# Changing a nanobody's side chains against a cupin domain protein

The target was a cupin domain protein from Actinomycetes: MASVTPDGITRTELQRHLSPASGWELVQTLVQIPRGLESGRHSHPGVEVGYIIQGDVMMEFDDRAPQRLRSGDPFFIPLGAIHNARNIGKVETKMLSTYLIEEGEPLVIPHQ

The starting nanobody, numbered sequentially along its chain, was: EVQLVESGGGVVQPGGSLRLSCAASGFIISRKFMYWYRQAAGIERELIASISRGGITVYVDSVKGRFTISRDNSENTMYLQMNSLRAEDTGLYYCAKYDRSLASPNSYGPLEGYVWGQGTLVTVSS

Backbone model:
Amino acid sequence: MASVTPDGITRTELQRHLSPASGWELVQTLVQIPRGLESGRHSHPGVEVGYIIQGDVMMEFDDRAPQRLRSGDPFFIPLGAIHNARNIGKVETKMLSTYLIEEGEPLVIPHQ
Amino acid sequence: EVQLVESGGGVVQPGGSLRLSCAASGFIISRKFMYWYRQAAGIERELIASISRGGITVYVDSVKGRFTISRDNSENTMYLQMNSLRAEDTGLYYCAKYDRSLASPNSYGPLEGYVWGQGTLVTVSS
Repeated sequence: MASVTPDGITRTELQRHLSPASGWELVQTLVQIPRGLESGRHSHPGVEVGYIIQGDVMMEFDDRAPQRLRSGDPFFIPLGAIHNARNIGKVETKMLSTYLIEEGEPLVIPHQ
Repeated sequence: EVQLVESGGGVVQPGGSLRLSCAASGFIISRKFMYWYRQAAGIERELIASISRGGITVYVDSVKGRFTISRDNSENTMYLQMNSLRAEDTGLYYCAKYDRSLASPNSYGPLEGYVWGQGTLVTVSS
């Protein structure tokens, strides 16, 4: 099911499966970030691998240099890395995000 | 019944140390992400540290290098060792775990779905 933040970004759960590693689950989402918006600083209780389907994104990190991403670019978010995806383009950002997270934990842990 | 009980808070001078404890009952702490939050006056609770099931720890920048989260699984207890304390570390410290069954379908708030302890007060003053 889709979830919408107060800022109007959308995370649509595409699939969720138990992993072969006990206590972990795979979650895949379509993330949509309207022009001029951003995900907000957050982390995950696991890792994220992603792919930019559409748009221009500045992936900002608390602890490392930002990464500029365009359509066709992959990205990786390590466990616990605080990051923010900022739509710096002229169209809606769409990214396919796949998470390996600890079972029963929140997909997103917001930071201030 | 799930319960979290924090202890170990107190008054300390800048540069001092405290160790906080979070005693858990009703679940096994090694099977959940566990969190430390703090709340200064007039501010929402903020996440400061977490520990995964596998023992991977994450800290916000303001405490990294000064605070260490750990756990003793035989005592079902999590700890926060706080060193080099500063005035800005003053606040009420909570441990927490997430329970997806407590989150509402419109769970957009950053603190929804969490089970909290009562908090333990840390005061850093000269």

Every structure and outcome below reflects a computer prediction of the interface, and none was measured in a laboratory.

## Variant 1

The binder's phenylalanine 33 was changed to glutamate and tyrosine 108 to threonine. Phe33 had rested against target Pro45, Glu102 and Glu105, and Tyr108 against target Ser3 and Val4. Predicted affinity decreased, so the starting design remained the reference. The variant could not be placed reliably, but a carboxylate would probably be unwelcome beside two target glutamates.

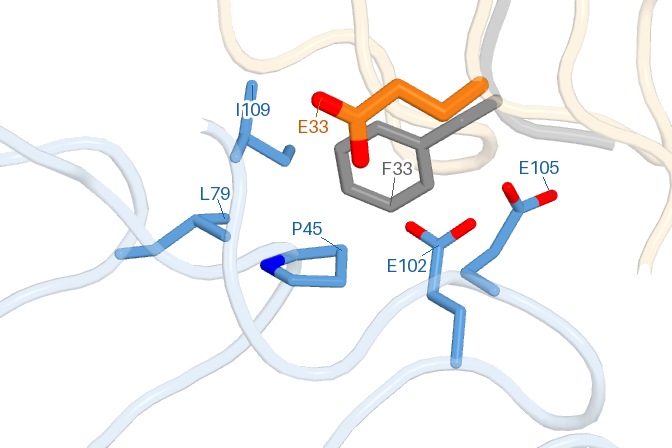
Phenylalanine 33 to glutamate, with the old side chain gray, the new one orange, and target residues including Pro45, Glu102 and Glu105 blue. Throughout, dashed lines are the polar contacts of just the one model drawn; the discussion ignores those that don't recur across predictions.

## Variant 2

Tyrosine 108, beside target Ser3 and Val4, went to aspartate, and tyrosine 114, which grazed target Pro106 and Ile109, to valine. The calculation disfavored the pair. No dependable structure emerged, though the loss of aromatic surface may have mattered.

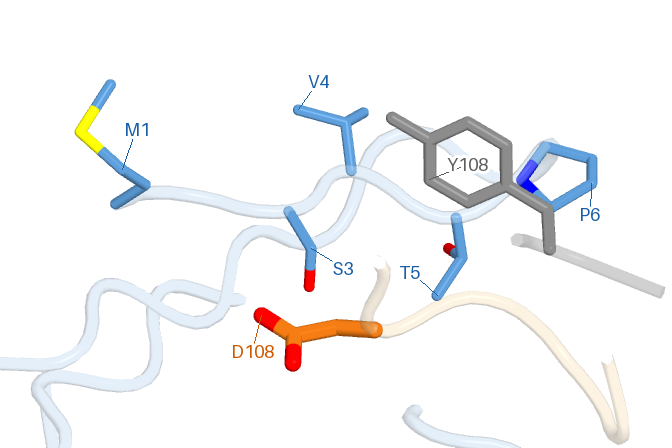
Tyrosine 108 to aspartate, overlaid on the reference pose near target Ser3 and Val4.

## Variant 3

Tyrosine 35 was changed to arginine and tyrosine 98 to tryptophan. Tyr35 had hydrogen-bonded to target Glu105 and touched Ile109, while Tyr98 lay against target Glu105 and Pro106. Predicted affinity was essentially unchanged, and the reference stayed. Trp98 kept the same partners. Arg35 formed a salt bridge with target Glu105, but binder Arg53 lost its bridge to target Glu102, perhaps cancelling the gain.

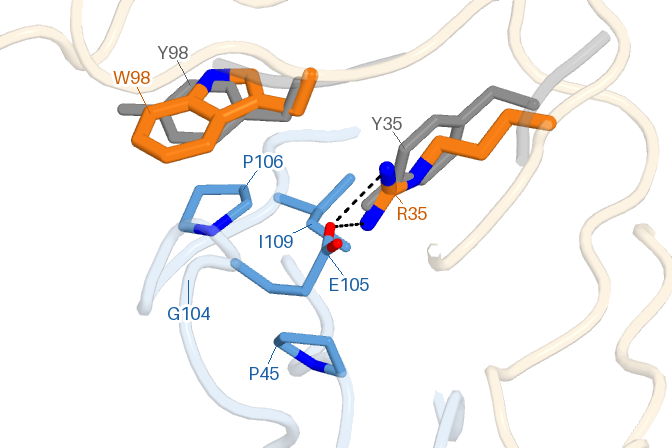
Tyrosine 35 to arginine and tyrosine 98 to tryptophan, with target Glu105, Pro106 and Ile109.

## Variant 4

Arginine 53 went to alanine, and valine 58, which touched target Gly80, to tyrosine. Arg53 had made a salt bridge with target Glu102 and a hydrogen bond to the Gly23 backbone. This variant was disfavored by the calculation. Its placement was uncertain, but alanine's methyl group could supply neither polar interaction.

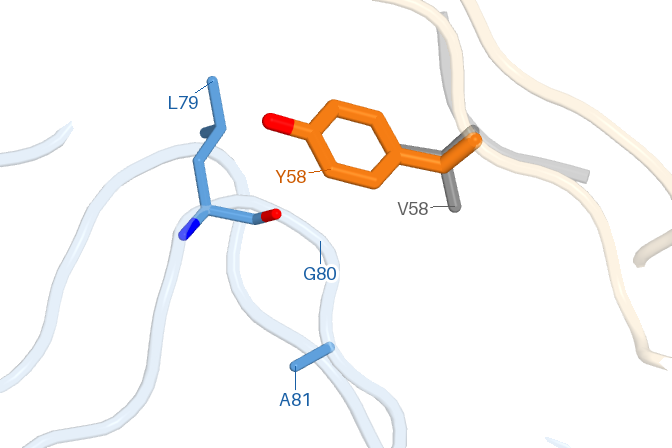
Valine 58 to tyrosine, beside target Leu79 and Gly80.

## Variant 5

Arginine 53, the partner of target Gly23 and Glu102, was changed to histidine, and tyrosine 114, at the fringe near target Pro106, to leucine. Predicted affinity fell, with no trustworthy pose. Histidine, shorter and mostly neutral, may have been a poor stand-in for arginine.

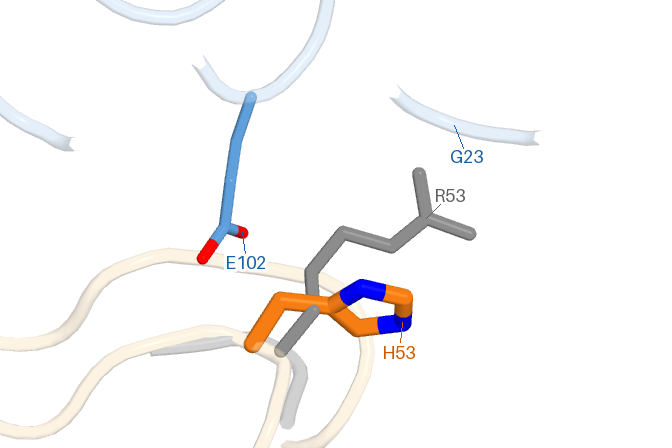
Arginine 53 to histidine, with target Gly23 and Glu102.

## Variant 6

Phenylalanine 33 to asparagine and arginine 53 to leucine altered two residues that had leaned on target Glu102. The calculation disfavored the result and left its contacts unresolved. Losing the ring, the charge or both could have been responsible.

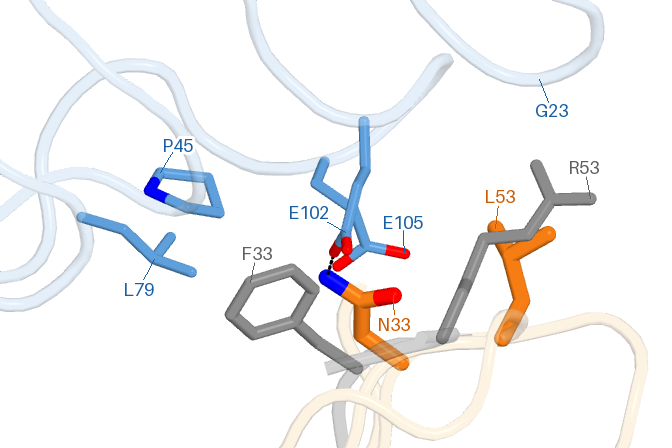
Phenylalanine 33 to asparagine and arginine 53 to leucine, near target Gly23, Pro45 and Glu102.

## Variant 7

Arginine 53 went to lysine and arginine 100 to tyrosine. They had formed salt bridges with target Glu102 and Glu25, respectively, although Arg100 also sat near the like charge of target Arg16. Computed affinity decreased, and the docking was unclear. Any relief from repulsion was apparently outweighed.

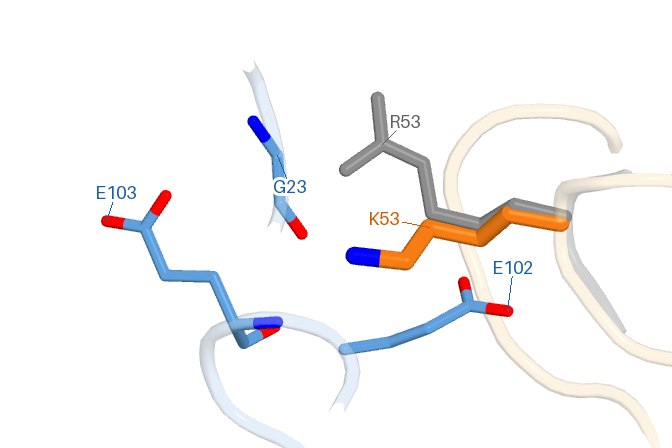
Arginine 53 to lysine, overlaid on the reference pose beside target Gly23 and Glu102.

## Variant 8

Arginine 53, which reached target Gly23 and Glu102, was changed to tyrosine, and tyrosine 98, which covered target Glu105 and Pro106, to methionine. The calculation favored the reference. The variant's geometry was unsettled, but flexible methionine may suit a proline surface less well than a flat ring.

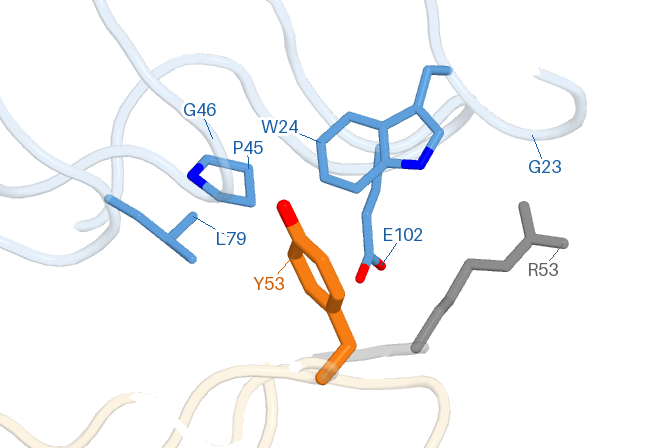
Arginine 53 to tyrosine, near target Gly23, Trp24 and Glu102.

## Variant 9

Glycine 54, in slight contact with target Glu102, went to serine, and valine 58, against target Gly80, to asparagine. Predicted affinity dropped. Without a reliable complex, altered loop shape and lost nonpolar contact were only possible explanations.

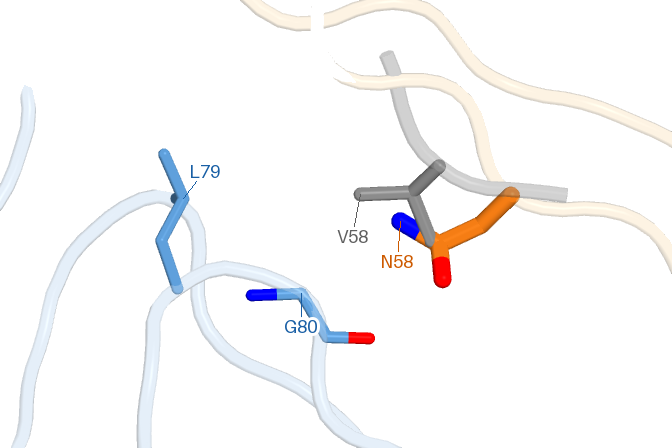
Valine 58 to asparagine, with target Leu79 and Gly80.

## Variant 10

Isoleucine 56 was changed to tyrosine and arginine 100 to glutamine. Ile56 had touched target Leu79, and Arg100 had paired with target Glu25. The calculation disfavored this combination and found no convincing arrangement. Neutral glutamine could not preserve the salt bridge, which may have contributed.

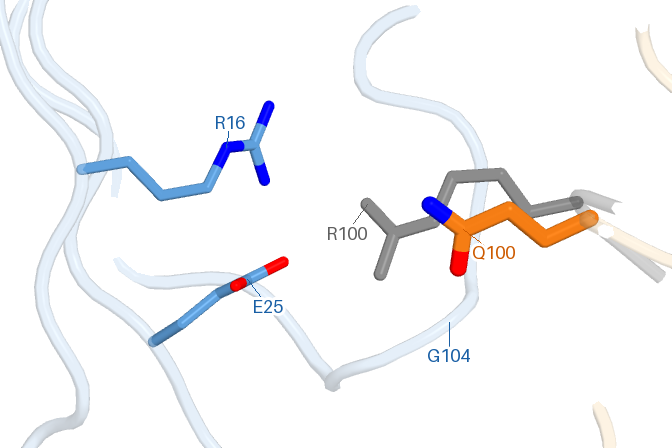
Arginine 100 to glutamine, among target Arg16, Glu25 and Gly104.

## Variant 11

Arginine 53, next to target Gly23 and Glu102, went to asparagine, and tyrosine 108, against target Ser3 and Val4, to leucine. Modelled affinity declined. The new contacts were uncertain, though asparagine lacks arginine's reach and charge.

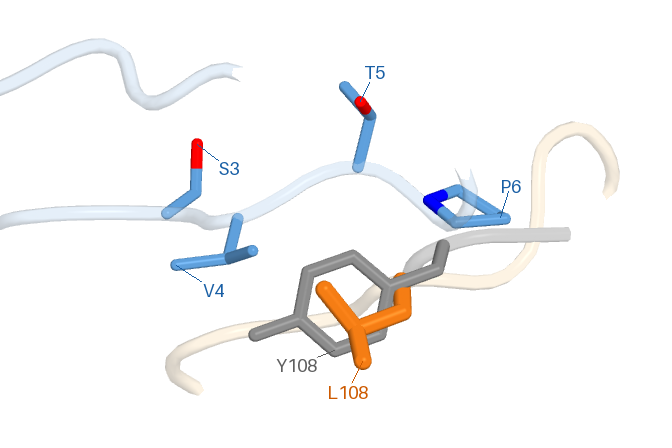
Tyrosine 108 to leucine, near target Ser3 and Val4.

## Variant 12

Arginine 53 to lysine was combined with isoleucine 56 to leucine. The former had contacted target Gly23 and Glu102, the latter target Leu79. Predicted affinity decreased, and no pose was well supported. Either positive charge alone was insufficient at position 53, or side-chain shape mattered at 56, or perhaps both.

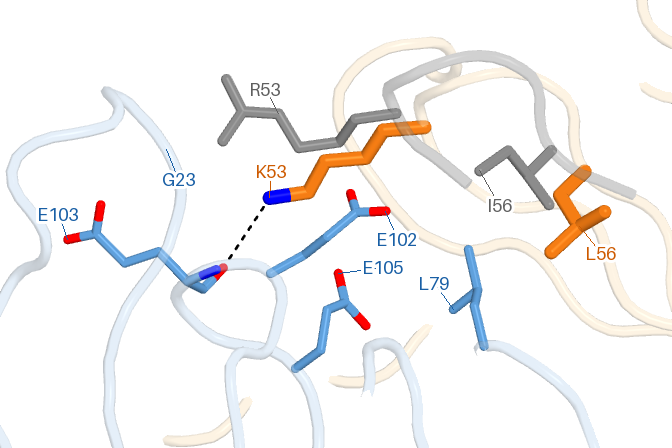
Arginine 53 to lysine and isoleucine 56 to leucine, with target Gly23, Leu79 and Glu102.

## Variant 13

Phenylalanine 33 was changed to tryptophan and tyrosine 35 to phenylalanine. Phe33 had lain against target Pro45, Glu102 and Glu105, with a backbone hydrogen bond to Glu105. Tyr35 had bonded to that same glutamate and touched target Ile109. The calculation favored this variant, which became the reference.

Trp33 kept the old contacts, reached target Leu79 and Ile109, and hydrogen-bonded to Glu102. Phe35 retained target Ile109 but lost its hydrogen bond, and binder Arg53 lost its salt bridge. The indole, with its broader face and NH donor, plausibly more than repaid those losses, although neither change was tested alone.

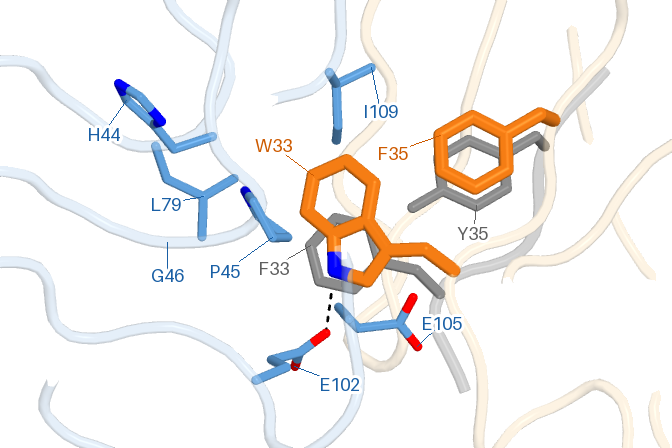
Phenylalanine 33 to tryptophan and tyrosine 35 to phenylalanine, with target Pro45, Leu79, Glu102, Glu105 and Ile109.

## Variant 14

Valine 58, on target Gly80, went to phenylalanine, and tyrosine 108, now against target Ser3 and Arg11, to glycine. Predicted affinity increased, and both changes were carried forward. Phe58 covered target Leu79 as well as Gly80, while binder Ile56 left Leu79 and Gly108 made no persistent contact. The added ring seemed the likelier source of the gain, but its effect was not isolated.

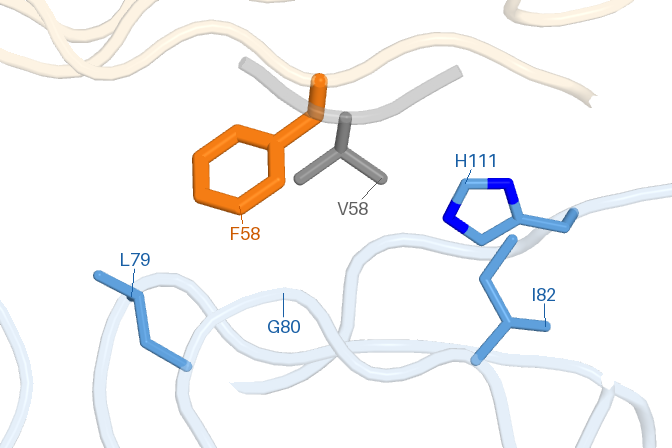
Valine 58 to phenylalanine, near target Leu79, Gly80, Ile82 and His111.

## Variant 15

Tyrosine 98 was changed to leucine and arginine 100 to lysine. Tyr98 had rested on target Glu105 and Pro106, while Arg100 bridged to target Glu25 and touched Gly104. Predicted affinity fell sharply, and the binder had no clear placement. Preserving only hydrophobicity and charge at these positions was apparently not enough.

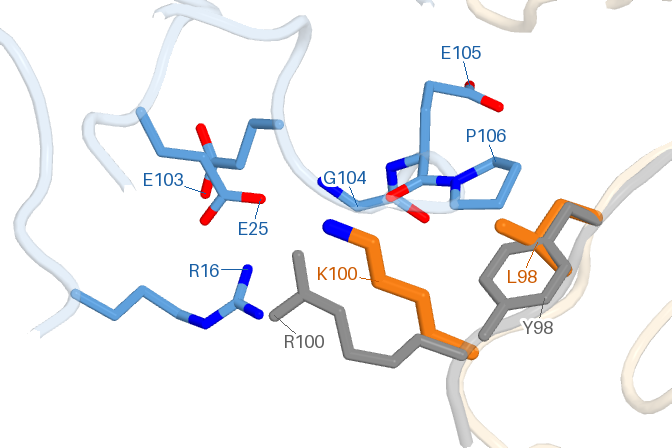
Tyrosine 98 to leucine and arginine 100 to lysine, overlaid on the reference pose near target Glu25, Glu105 and Pro106.

## Variant 16

Leucine 111 went to isoleucine and tyrosine 114 to isoleucine. They had only brushed target Pro110 and Pro106, respectively. The calculation strongly disfavored the variant and gave no reliable structure. Such light contacts did not explain so large a loss; the beta-branched replacements may have disturbed the binder's CDR3 loop.

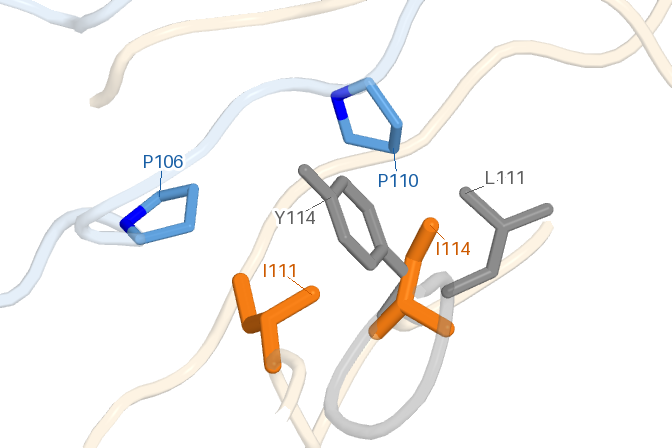
Leucine 111 and tyrosine 114 to isoleucine, overlaid on the reference pose beside target Pro106 and Pro110.

## Variant 17

Tryptophan 33, spanning target Pro45, Leu79, Glu102, Glu105 and Ile109, was changed to leucine, and phenylalanine 58, on target Leu79 and Gly80, to tyrosine. Computed affinity decreased. Leu33 held only target Glu105, while Tyr58 shifted to target Ile82 and His111, hydrogen-bonding to the latter. That bond apparently could not make up for the lost packing.

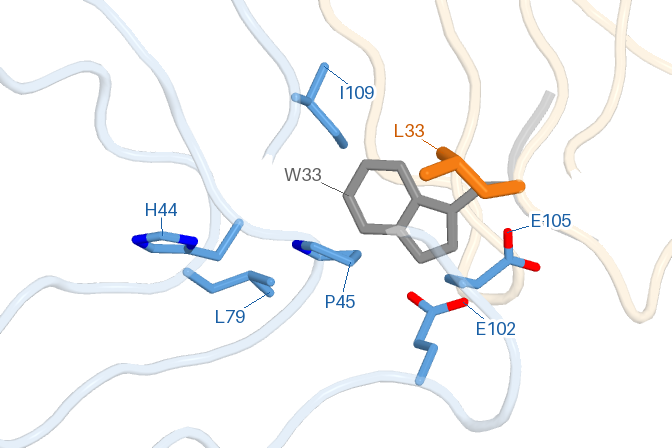
Tryptophan 33 to leucine, with target Pro45, Leu79, Glu102 and Glu105.

## Variant 18

Glycine 108, which had no steady partner, was changed back to tyrosine, and proline 110, which lay against the target's own Pro110, to threonine. Predicted affinity rose, making this the reference.

Tyr108 now lay against target Arg11 and Leu107 and hydrogen-bonded to Glu13, while binder Asn106 gained contact with target Ser3. Thr110 only skimmed the target proline. Removing the binder's rigid proline may have let the loop seat tyrosine in a more useful place than before.

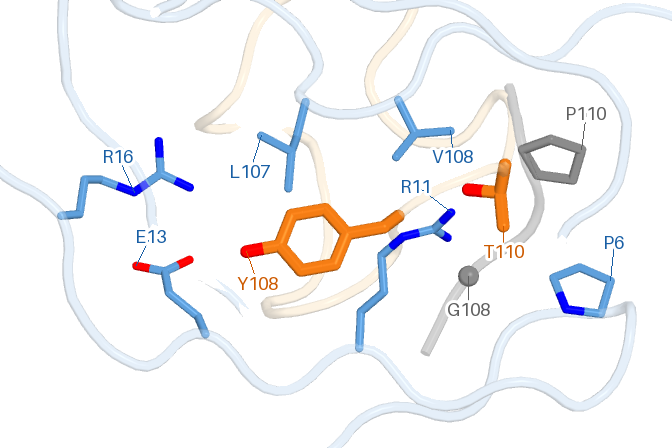
Glycine 108 to tyrosine and proline 110 to threonine, with the old binder overlaid on the new pose near target Arg11, Glu13 and Leu107.

## Variant 19

Tryptophan 33, still spread from target Pro45 and Leu79 to Glu102, Glu105 and Ile109, went to leucine. Tyrosine 114, lightly touching target Pro106, Ile109 and Pro110, went to phenylalanine. The pair was disfavored by the calculation.

Phe114 settled on target Pro106, but Leu33 again kept only Glu105. Binder Arg53 lost its bond to target Gly23, and Phe58 moved from target Leu79 and Gly80 to Ile82 and His111. Both Leu33 variants showed this shift at position 58, suggesting that tryptophan also helped position its neighbors.

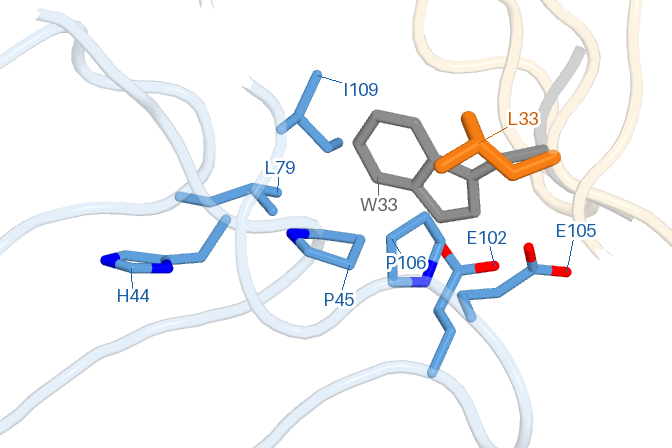
Tryptophan 33 to leucine, among target Pro45, Leu79, Glu105 and Ile109.

## What the predictions favor

Variant 18 was the best design, with predicted affinity far above the start. Its net changes were phenylalanine 33 to tryptophan, tyrosine 35 to phenylalanine, valine 58 to phenylalanine and proline 110 to threonine.

Its sequence was: EVQLVESGGGVVQPGGSLRLSCAASGFIISRKWMFWYRQAAGIERELIASISRGGITFYVDSVKGRFTISRDNSENTMYLQMNSLRAEDTGLYYCAKYDRSLASPNSYGTLEGYVWGQGTLVTVSS

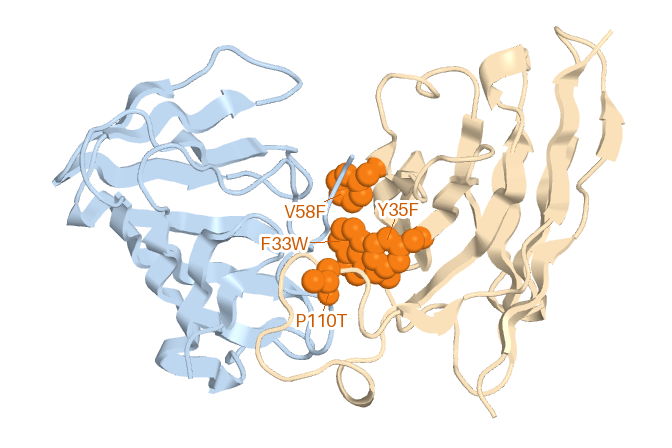
The final complex, with the target pale blue, the binder pale orange, and side chains that differ from the start as orange spheres.

The predictions favored a largely aromatic binding face. Tryptophan at 33 combined packing on target Pro45, Leu79 and Ile109 with a hydrogen bond to Glu102. Binder Phe35 and Tyr98 lined the target loop around Pro106, and Phe58 covered target Leu79 and Gly80. Tyrosine at 108, accompanied by threonine at 110, reached target Arg11, Glu13 and Leu107. Basic residues completed the interface: binder Lys32 paired with target Glu105, Arg100 with target Glu25, and Arg53 bonded to the target's Gly23 backbone.

Because changes came in pairs, the cautions are tentative. The predictions went against shrinking position 33, replacing Arg53 or Arg100 even with lysine, and putting nonaromatic residues at 98. Every variant that altered the binder's Leu111 or Tyr114 was also disfavored, so light contact with the target did not make a position safe to change.